Designing an antibody against an ArnR1-like winged helix domain

The binder covers a patch of helices, strands and a connecting loop on the ArnR1-like winged helix-turn-helix domain-containing protein from Myxococcia. All structures and binding effects described here are computed, not measured.

Target sequence: MAASVDDQTARKGILKQLARNAGSVHIRELHEFSTLRFSRGHQEFSALMEGLVADGLVLYDGQVFHLTEEGQAACGGMLM

Starting antibody Fv: VH: EVQLVESGGGLIQPGGSLRLSCAASGLTISSSFMSWVRQAPGKGLEWVSVLLNARNRYYAGSVKGRFTISRDNSKNTLYLQMNSLRAEDTAVYYCARDRIVIGMDVWGQGTTVTVSS VL: DIQMTQSPSSLSASVGDRVTITCRASQSVYNDLNWYQQKPGKAPKLLIYAASNLQSGVPSRFSGSGSGTDFTLTISSLQPEDFATYYCQQGYNQPVYTFGPGTKVDIK

Predicted structure:
């Protein structure tokens, strides 16, 4: 099913959540956040995060997502 | 259509080296997480390695220090360099696309490696 | 490492039978448990992810349940194309994954 929150809003929310946590969030916690905040299930979360990784905004080390310099810049205004 | 095609398997003596290739079409290797999984004759599946990015590559304990996963983005191809091969490395080797929180949803058909005197 | 076991190791069943296969993890993997089907000479195929979610294109006679350490794959009415080996796989301890030893389902 399509998500009720558009992808741009969900992407911004994920980047903002990472920024609030000193740039790093464990995959389980971020997945839970996405589900609770944006109603994103497994397929939608997977696609969203893979898109952020492909765009160079986030790095995944196998357990933790890390905000990149590019990702920080993309959400800089949201943190002021 | 997404396809993965492995190659480079063959017969090699213990202590030898082989490089396996996994050519992708319909997906971009550089933006995907990729794994190697092997299966010894008559046995179950064994995860071997995953490539997440240039700095994050992981290996099963049984192959760590001997195998190296890599990719060539210009050729859209994943590699597994296997050094110091042993009889227990004899297996069919599959490459697979590994999706975050989903699992391995695209597999190649495998390439056979036989390590024998 | 998380160790995975499966039960039974093999079974024989008739077309139309209900088949149940179990998988146990040595520690909790929450719901991060996948099921794969493999036919002789073929690559594995993802059936179920995150314990109970059906992969696209998988028939609805397949279902998964469980959480924590104990998981079940059920085939509600076995079809001829379902004779294969089934593997569970934990995805919790990324980037290190573990497959179960497999359950072979044969025709009776």

H: and L: mark the binder's heavy and light chains, each numbered sequentially, and unprefixed residues belong to the target. Each variant is made from, and compared with, the template, meaning the best design so far.

Would F to W at position H:33, with N to D at H:56, bind better or worse than the template? Far worse, the prediction says. H:F33 rests against V53 and Y60, and H:N56 against D61, but the variant cannot be placed reliably. A bulkier ring or an acid facing D61 could be responsible.

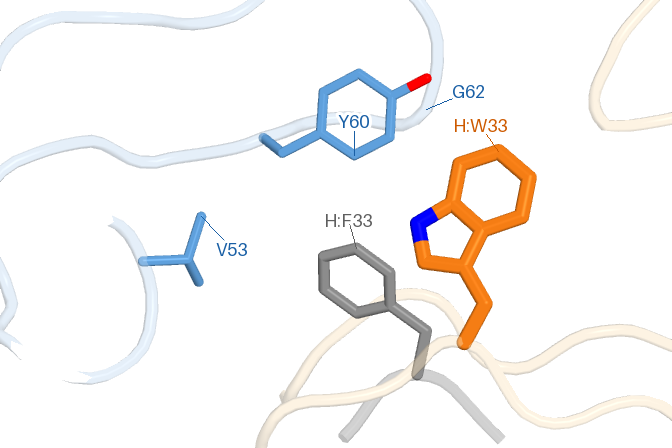
F to W at H:33 near V53, Y60 and G62, with the old side chain gray, the new one orange and the target blue. The close-ups each come from a single predicted structure, whose polar contacts are dashed; some don't hold up in repeat predictions, and the text doesn't count them.

Is I to N at position H:100, with V to Y at H:101, expected to keep, gain or lose binding? It is likely to lose a great deal. These CDR-H3 residues cover a largely hydrophobic patch of I27, H31, H42, F45, M49 and F65. No trustworthy pose emerges, perhaps because asparagine is too polar or tyrosine too large.

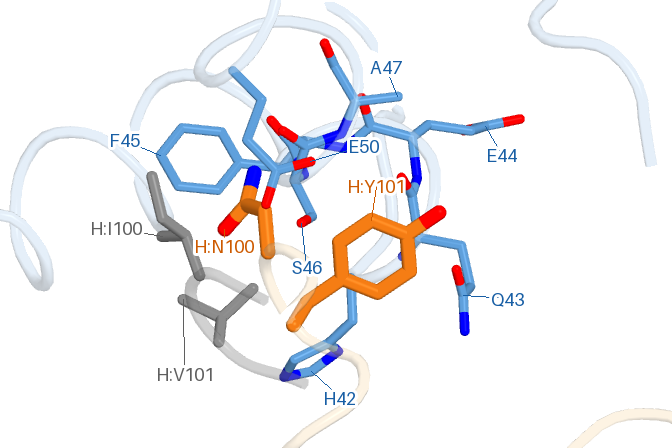
I to N at H:100 and V to Y at H:101, laid onto the template's pose near H42, F45 and S46.

True or false: Y to K at position L:49, with A to I at L:50, strengthens binding. False; predicted binding is much weaker. Both original residues lean on H42, and the framework tyrosine also contacts and hydrogen-bonds to Q43. The variant's placement is uncertain, so lost ring contact and crowding are only guesses.

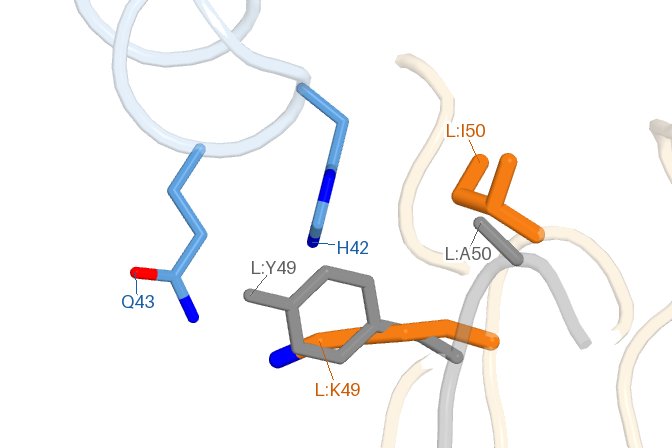
Y to K at L:49 and A to I at L:50, beside H42 and Q43.

Would D to N at position L:32, with Y to K at L:49, bind better or worse? Far worse in the model. The neutral amide gives up the salt bridge to R28 and finds no steady partner, while lysine only grazes Q43. Both losses plausibly matter.

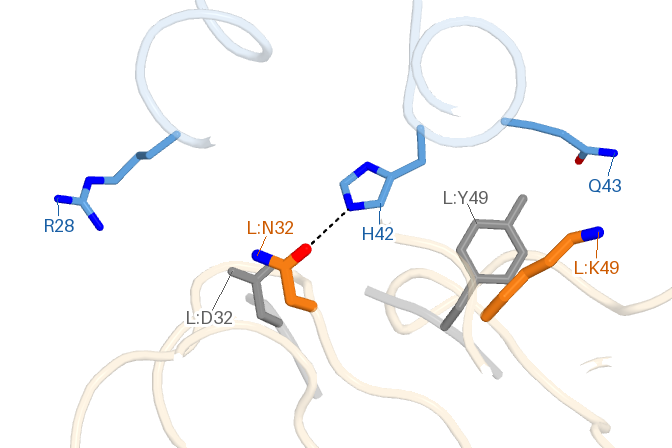
D to N at L:32 and Y to K at L:49, with R28, H42 and Q43.

What is expected of I to V at position H:102, with D to E at L:32? A likely gain in binding, and both changes enter the template. Valine keeps the contacts with H42 and Q43. Glutamate keeps the R28 salt bridge and also lies against that arginine, perhaps through its extra reach. H:R99 nestles against E50, while L:Y49 loses its hydrogen bond to Q43. Neither change can be credited alone.

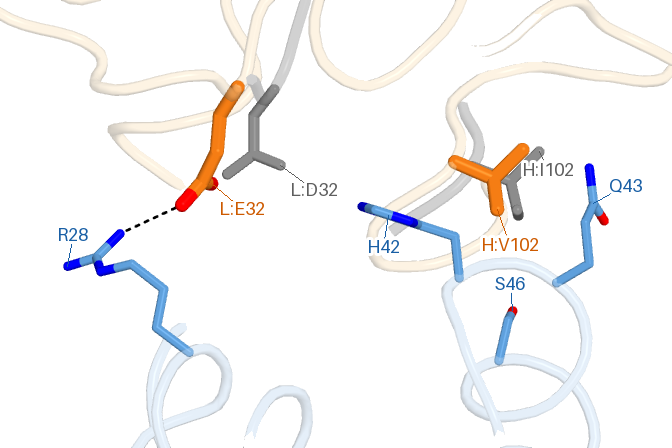
I to V at H:102 and D to E at L:32, with R28, H42 and Q43.

True or false: F to N at position H:33 strengthens binding. False; computed binding falls sharply. The CDR-H1 ring's contacts with V53 and Y60 shrink to a brush with Y60. Nearby CDR-H2 gains some contacts but loses others with Y60 and D61. A small amide apparently cannot replace this hydrophobic surface.

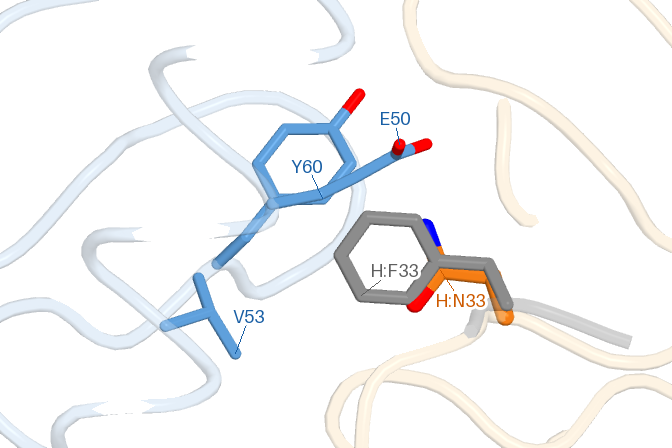
F to N at H:33, with E50, V53 and Y60.

Would V to G at position H:101, with Y to G at L:49, bind better or worse? Far worse, by prediction, with no dependable pose. Both side chains flanking H42 disappear, which would presumably also uncover I27, H31, F45 and Q43.

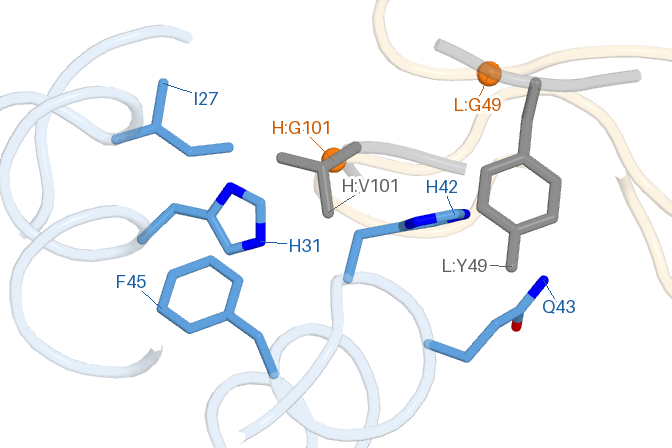
V to G at H:101 and Y to G at L:49, with I27, H31, H42, Q43 and F45.

Should Y to N at position L:49, with Q to N at L:94, keep, gain or lose binding? A large loss is expected. L:N49 leaves Q43 and scarcely reaches H42. L:N94 keeps the hydrogen bonds to Y60 and Q63 and adds one to the G62 backbone. The missing tyrosine seems the likelier cause, though heavy-chain contacts with V53 and D61 also fade.

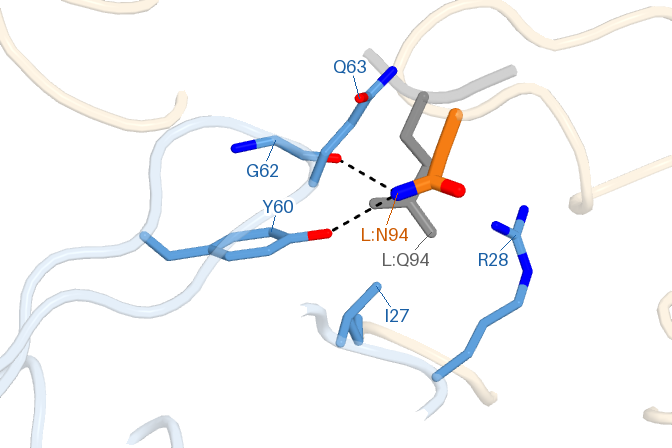
Q to N at L:94, with Y60, G62 and Q63.

True or false: N to H at position H:56, with Q to Y at L:94, strengthens binding. False; modelled binding is essentially unchanged, and the template stays. Histidine adds L59 to the D61 contact. Tyrosine trades the Y60 hydrogen bond for close contact with Y60 and G62, keeping its backbone bond to Q63. Gains and losses may cancel.

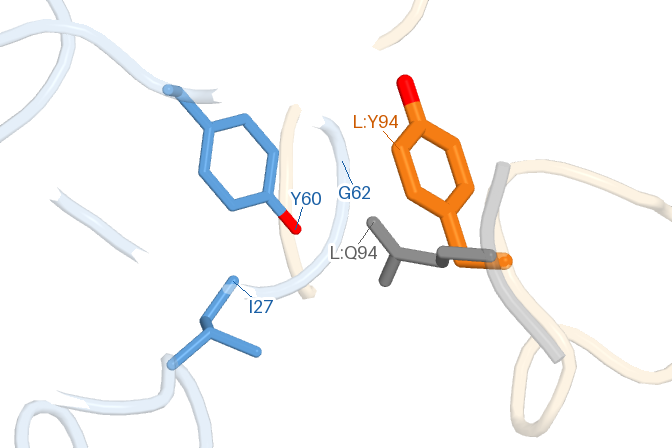
Q to Y at L:94, with I27, Y60 and G62.

Would R to M at position H:99, with Y to F at L:49, bind better or worse? Far worse, as computed, and no pose is convincing. Methionine cannot reproduce arginine's salt bridge to E50 or its hydrogen bond to S46. Phenylalanine retains a ring for H42 and Q43, but the missing hydroxyl's cost is unknown.

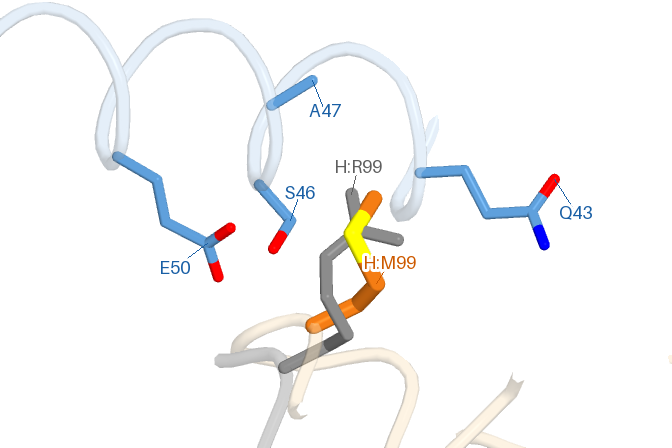
R to M at H:99, with Q43, S46 and E50.

How is Y to N at position H:58, with R to M at H:99, expected to fare? It probably loses much of its binding. The changes remove a tyrosine that lies against D61 and hydrogen-bonds to its backbone, plus the charge facing E50. With the pose again unresolved, suspicion falls on the recurring methionine, without proof.

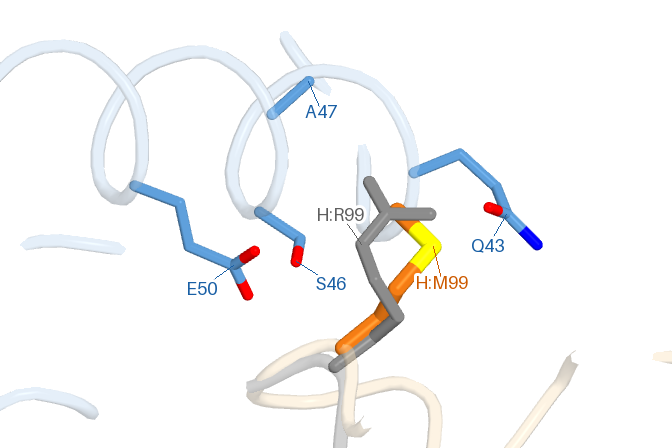
R to M at H:99, with S46, A47 and E50.

True or false: Y to R at position L:49, with N to L at L:53, strengthens binding. False; predicted binding drops steeply, and the variant has no reliable placement. L:N53 only skims H42, so losing tyrosine's broader contact with H42 and Q43 is the more plausible cause.

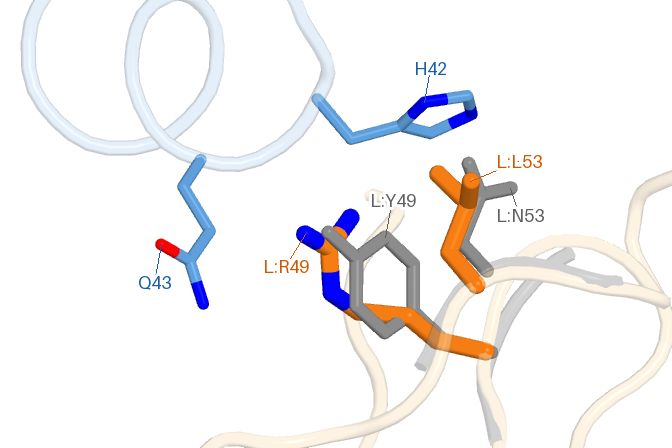
Y to R at L:49 and N to L at L:53, beside H42 and Q43.

Would S to R at position H:31, with Q to S at L:94, bind better or worse? Better, the model suggests, and both changes are carried forward. Arginine keeps the A54 contact and reaches D55 for a salt bridge. Serine swaps the Y60 hydrogen bond for one to the G62 backbone, retaining the backbone bond to Q63. H:F33 also gains contact with E50, and L:Y92 a backbone bond to Q63. Either change could drive the gain.

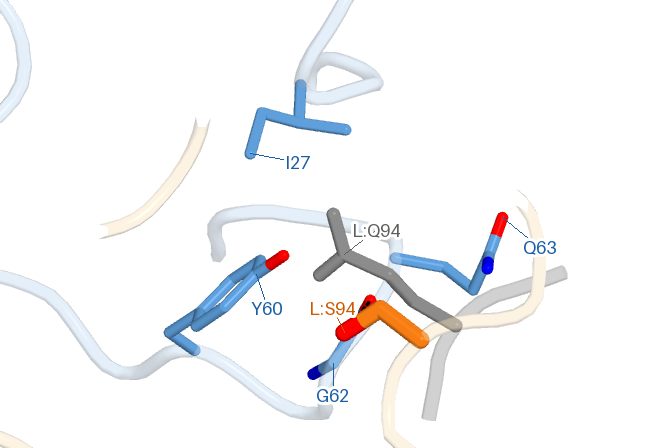
Q to S at L:94, with Y60, G62 and Q63.

Is L to Y at position H:52 expected to keep, gain or lose binding? A gain is likely, and the change joins the template. The larger CDR-H2 side chain extends from Y60 and D61 onto G62, where a flat ring may suit the exposed backbone. H:N53 now meets V53, H:N56 meets Y60, and L:S94 adds a hydrogen bond to Q63. These apparently outweigh losses that include the bond from H:R99 to S46.

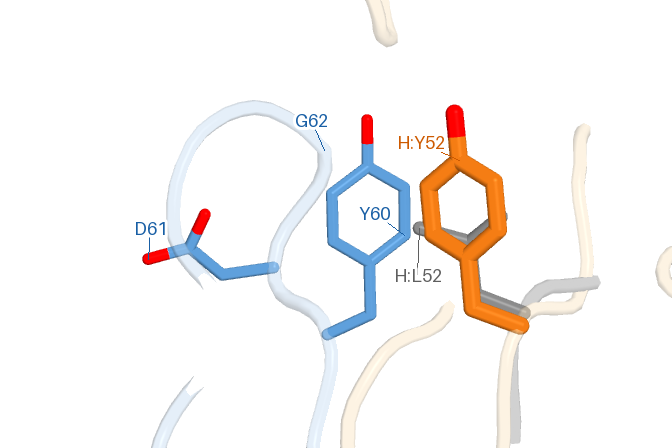
L to Y at H:52, with Y60, D61 and G62.

True or false: R to L at position H:55 strengthens binding. False; predicted binding hardly moves, so the template stands. Both side chains merely brush L59, suggesting that this position contributes little.

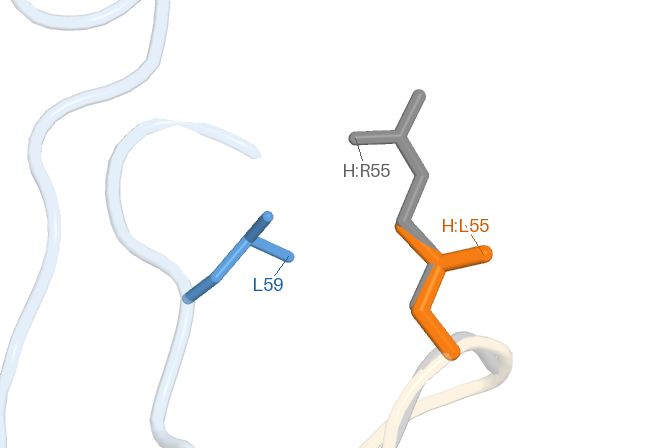
R to L at H:55, near L59.

Would R to W at position H:31 bind better or worse? Worse, according to the prediction. Tryptophan keeps A54 and adds G51, but forfeits the D55 salt bridge, while H:N53 slips off V53. Charge pairing seems worth more here than extra surface.

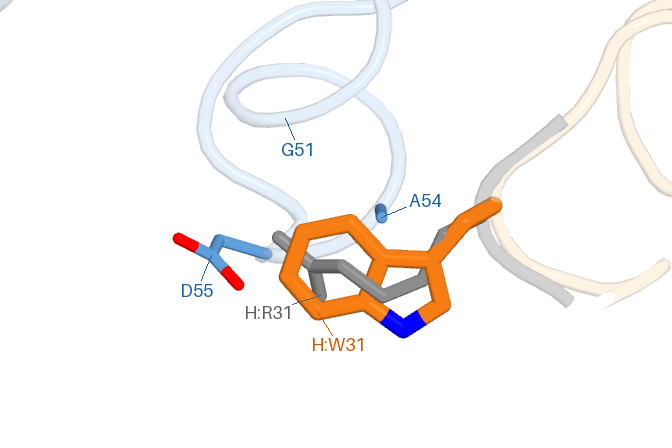
R to W at H:31, with G51, A54 and D55.

Would F to Y at position H:33 be expected to keep, gain or lose binding? A heavy loss is likely. The ring keeps Y60 but leaves E50 and V53. Although H:R99 regains its bond to S46, the H:R31 salt bridge breaks and CDR-H2 contacts with D61 and V53 are lost. The added hydroxyl probably fits poorly in a snug, nonpolar site.

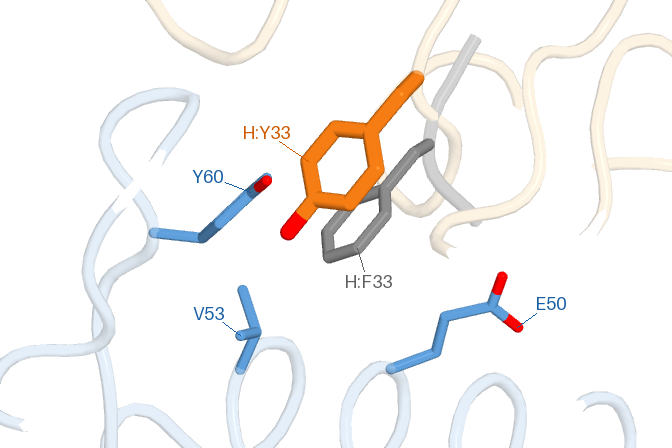
F to Y at H:33, with E50, V53 and Y60.

The best design overall carries H:R31, H:Y52, H:V102, L:E32 and L:S94. It is predicted to bind far better than the start, with a confidently modelled interface.

Final sequence: VH: EVQLVESGGGLIQPGGSLRLSCAASGLTISRSFMSWVRQAPGKGLEWVSVLYNARNRYYAGSVKGRFTISRDNSKNTLYLQMNSLRAEDTAVYYCARDRIVVGMDVWGQGTTVTVSS VL: DIQMTQSPSSLSASVGDRVTITCRASQSVYNELNWYQQKPGKAPKLLIYAASNLQSGVPSRFSGSGSGTDFTLTISSLQPEDFATYYCQQGYNSPVYTFGPGTKVDIK

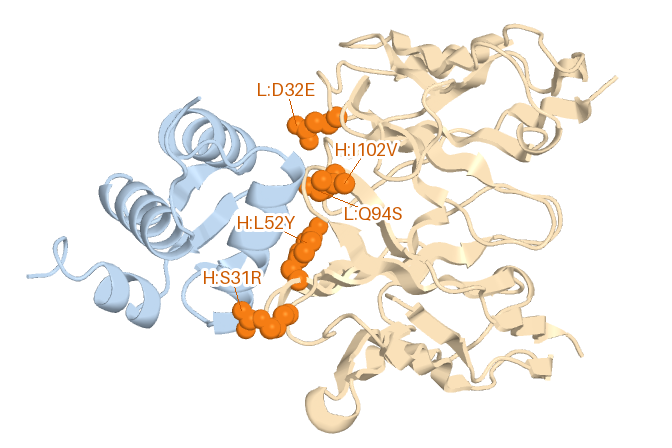
The final complex, with the target pale blue, the binder pale orange and the side chains that differ from the start as orange spheres.

The predictions favor a hydrophobic center bordered by complementary charges. At the center, they support phenylalanine at H:33 against V53 and Y60, and aliphatic residues from H:100 to H:102 over I27, H42, F45, M49 and F65. Around it, they favor arginines at H:31 and H:99 for D55 and E50, and an acid at L:32 for R28. Tyrosines at H:52 and H:58 cover the loop around D61, serine at L:94 hydrogen-bonds to G62 and Q63, and tyrosine at L:49 covers H42 and Q43. The evidence is clearest at H:31, H:33 and H:52, where changes are tested singly. H:55 appears tolerant, while the predictions discourage removing the salt bridges, replacing L:Y49, or making H:33 larger or more polar.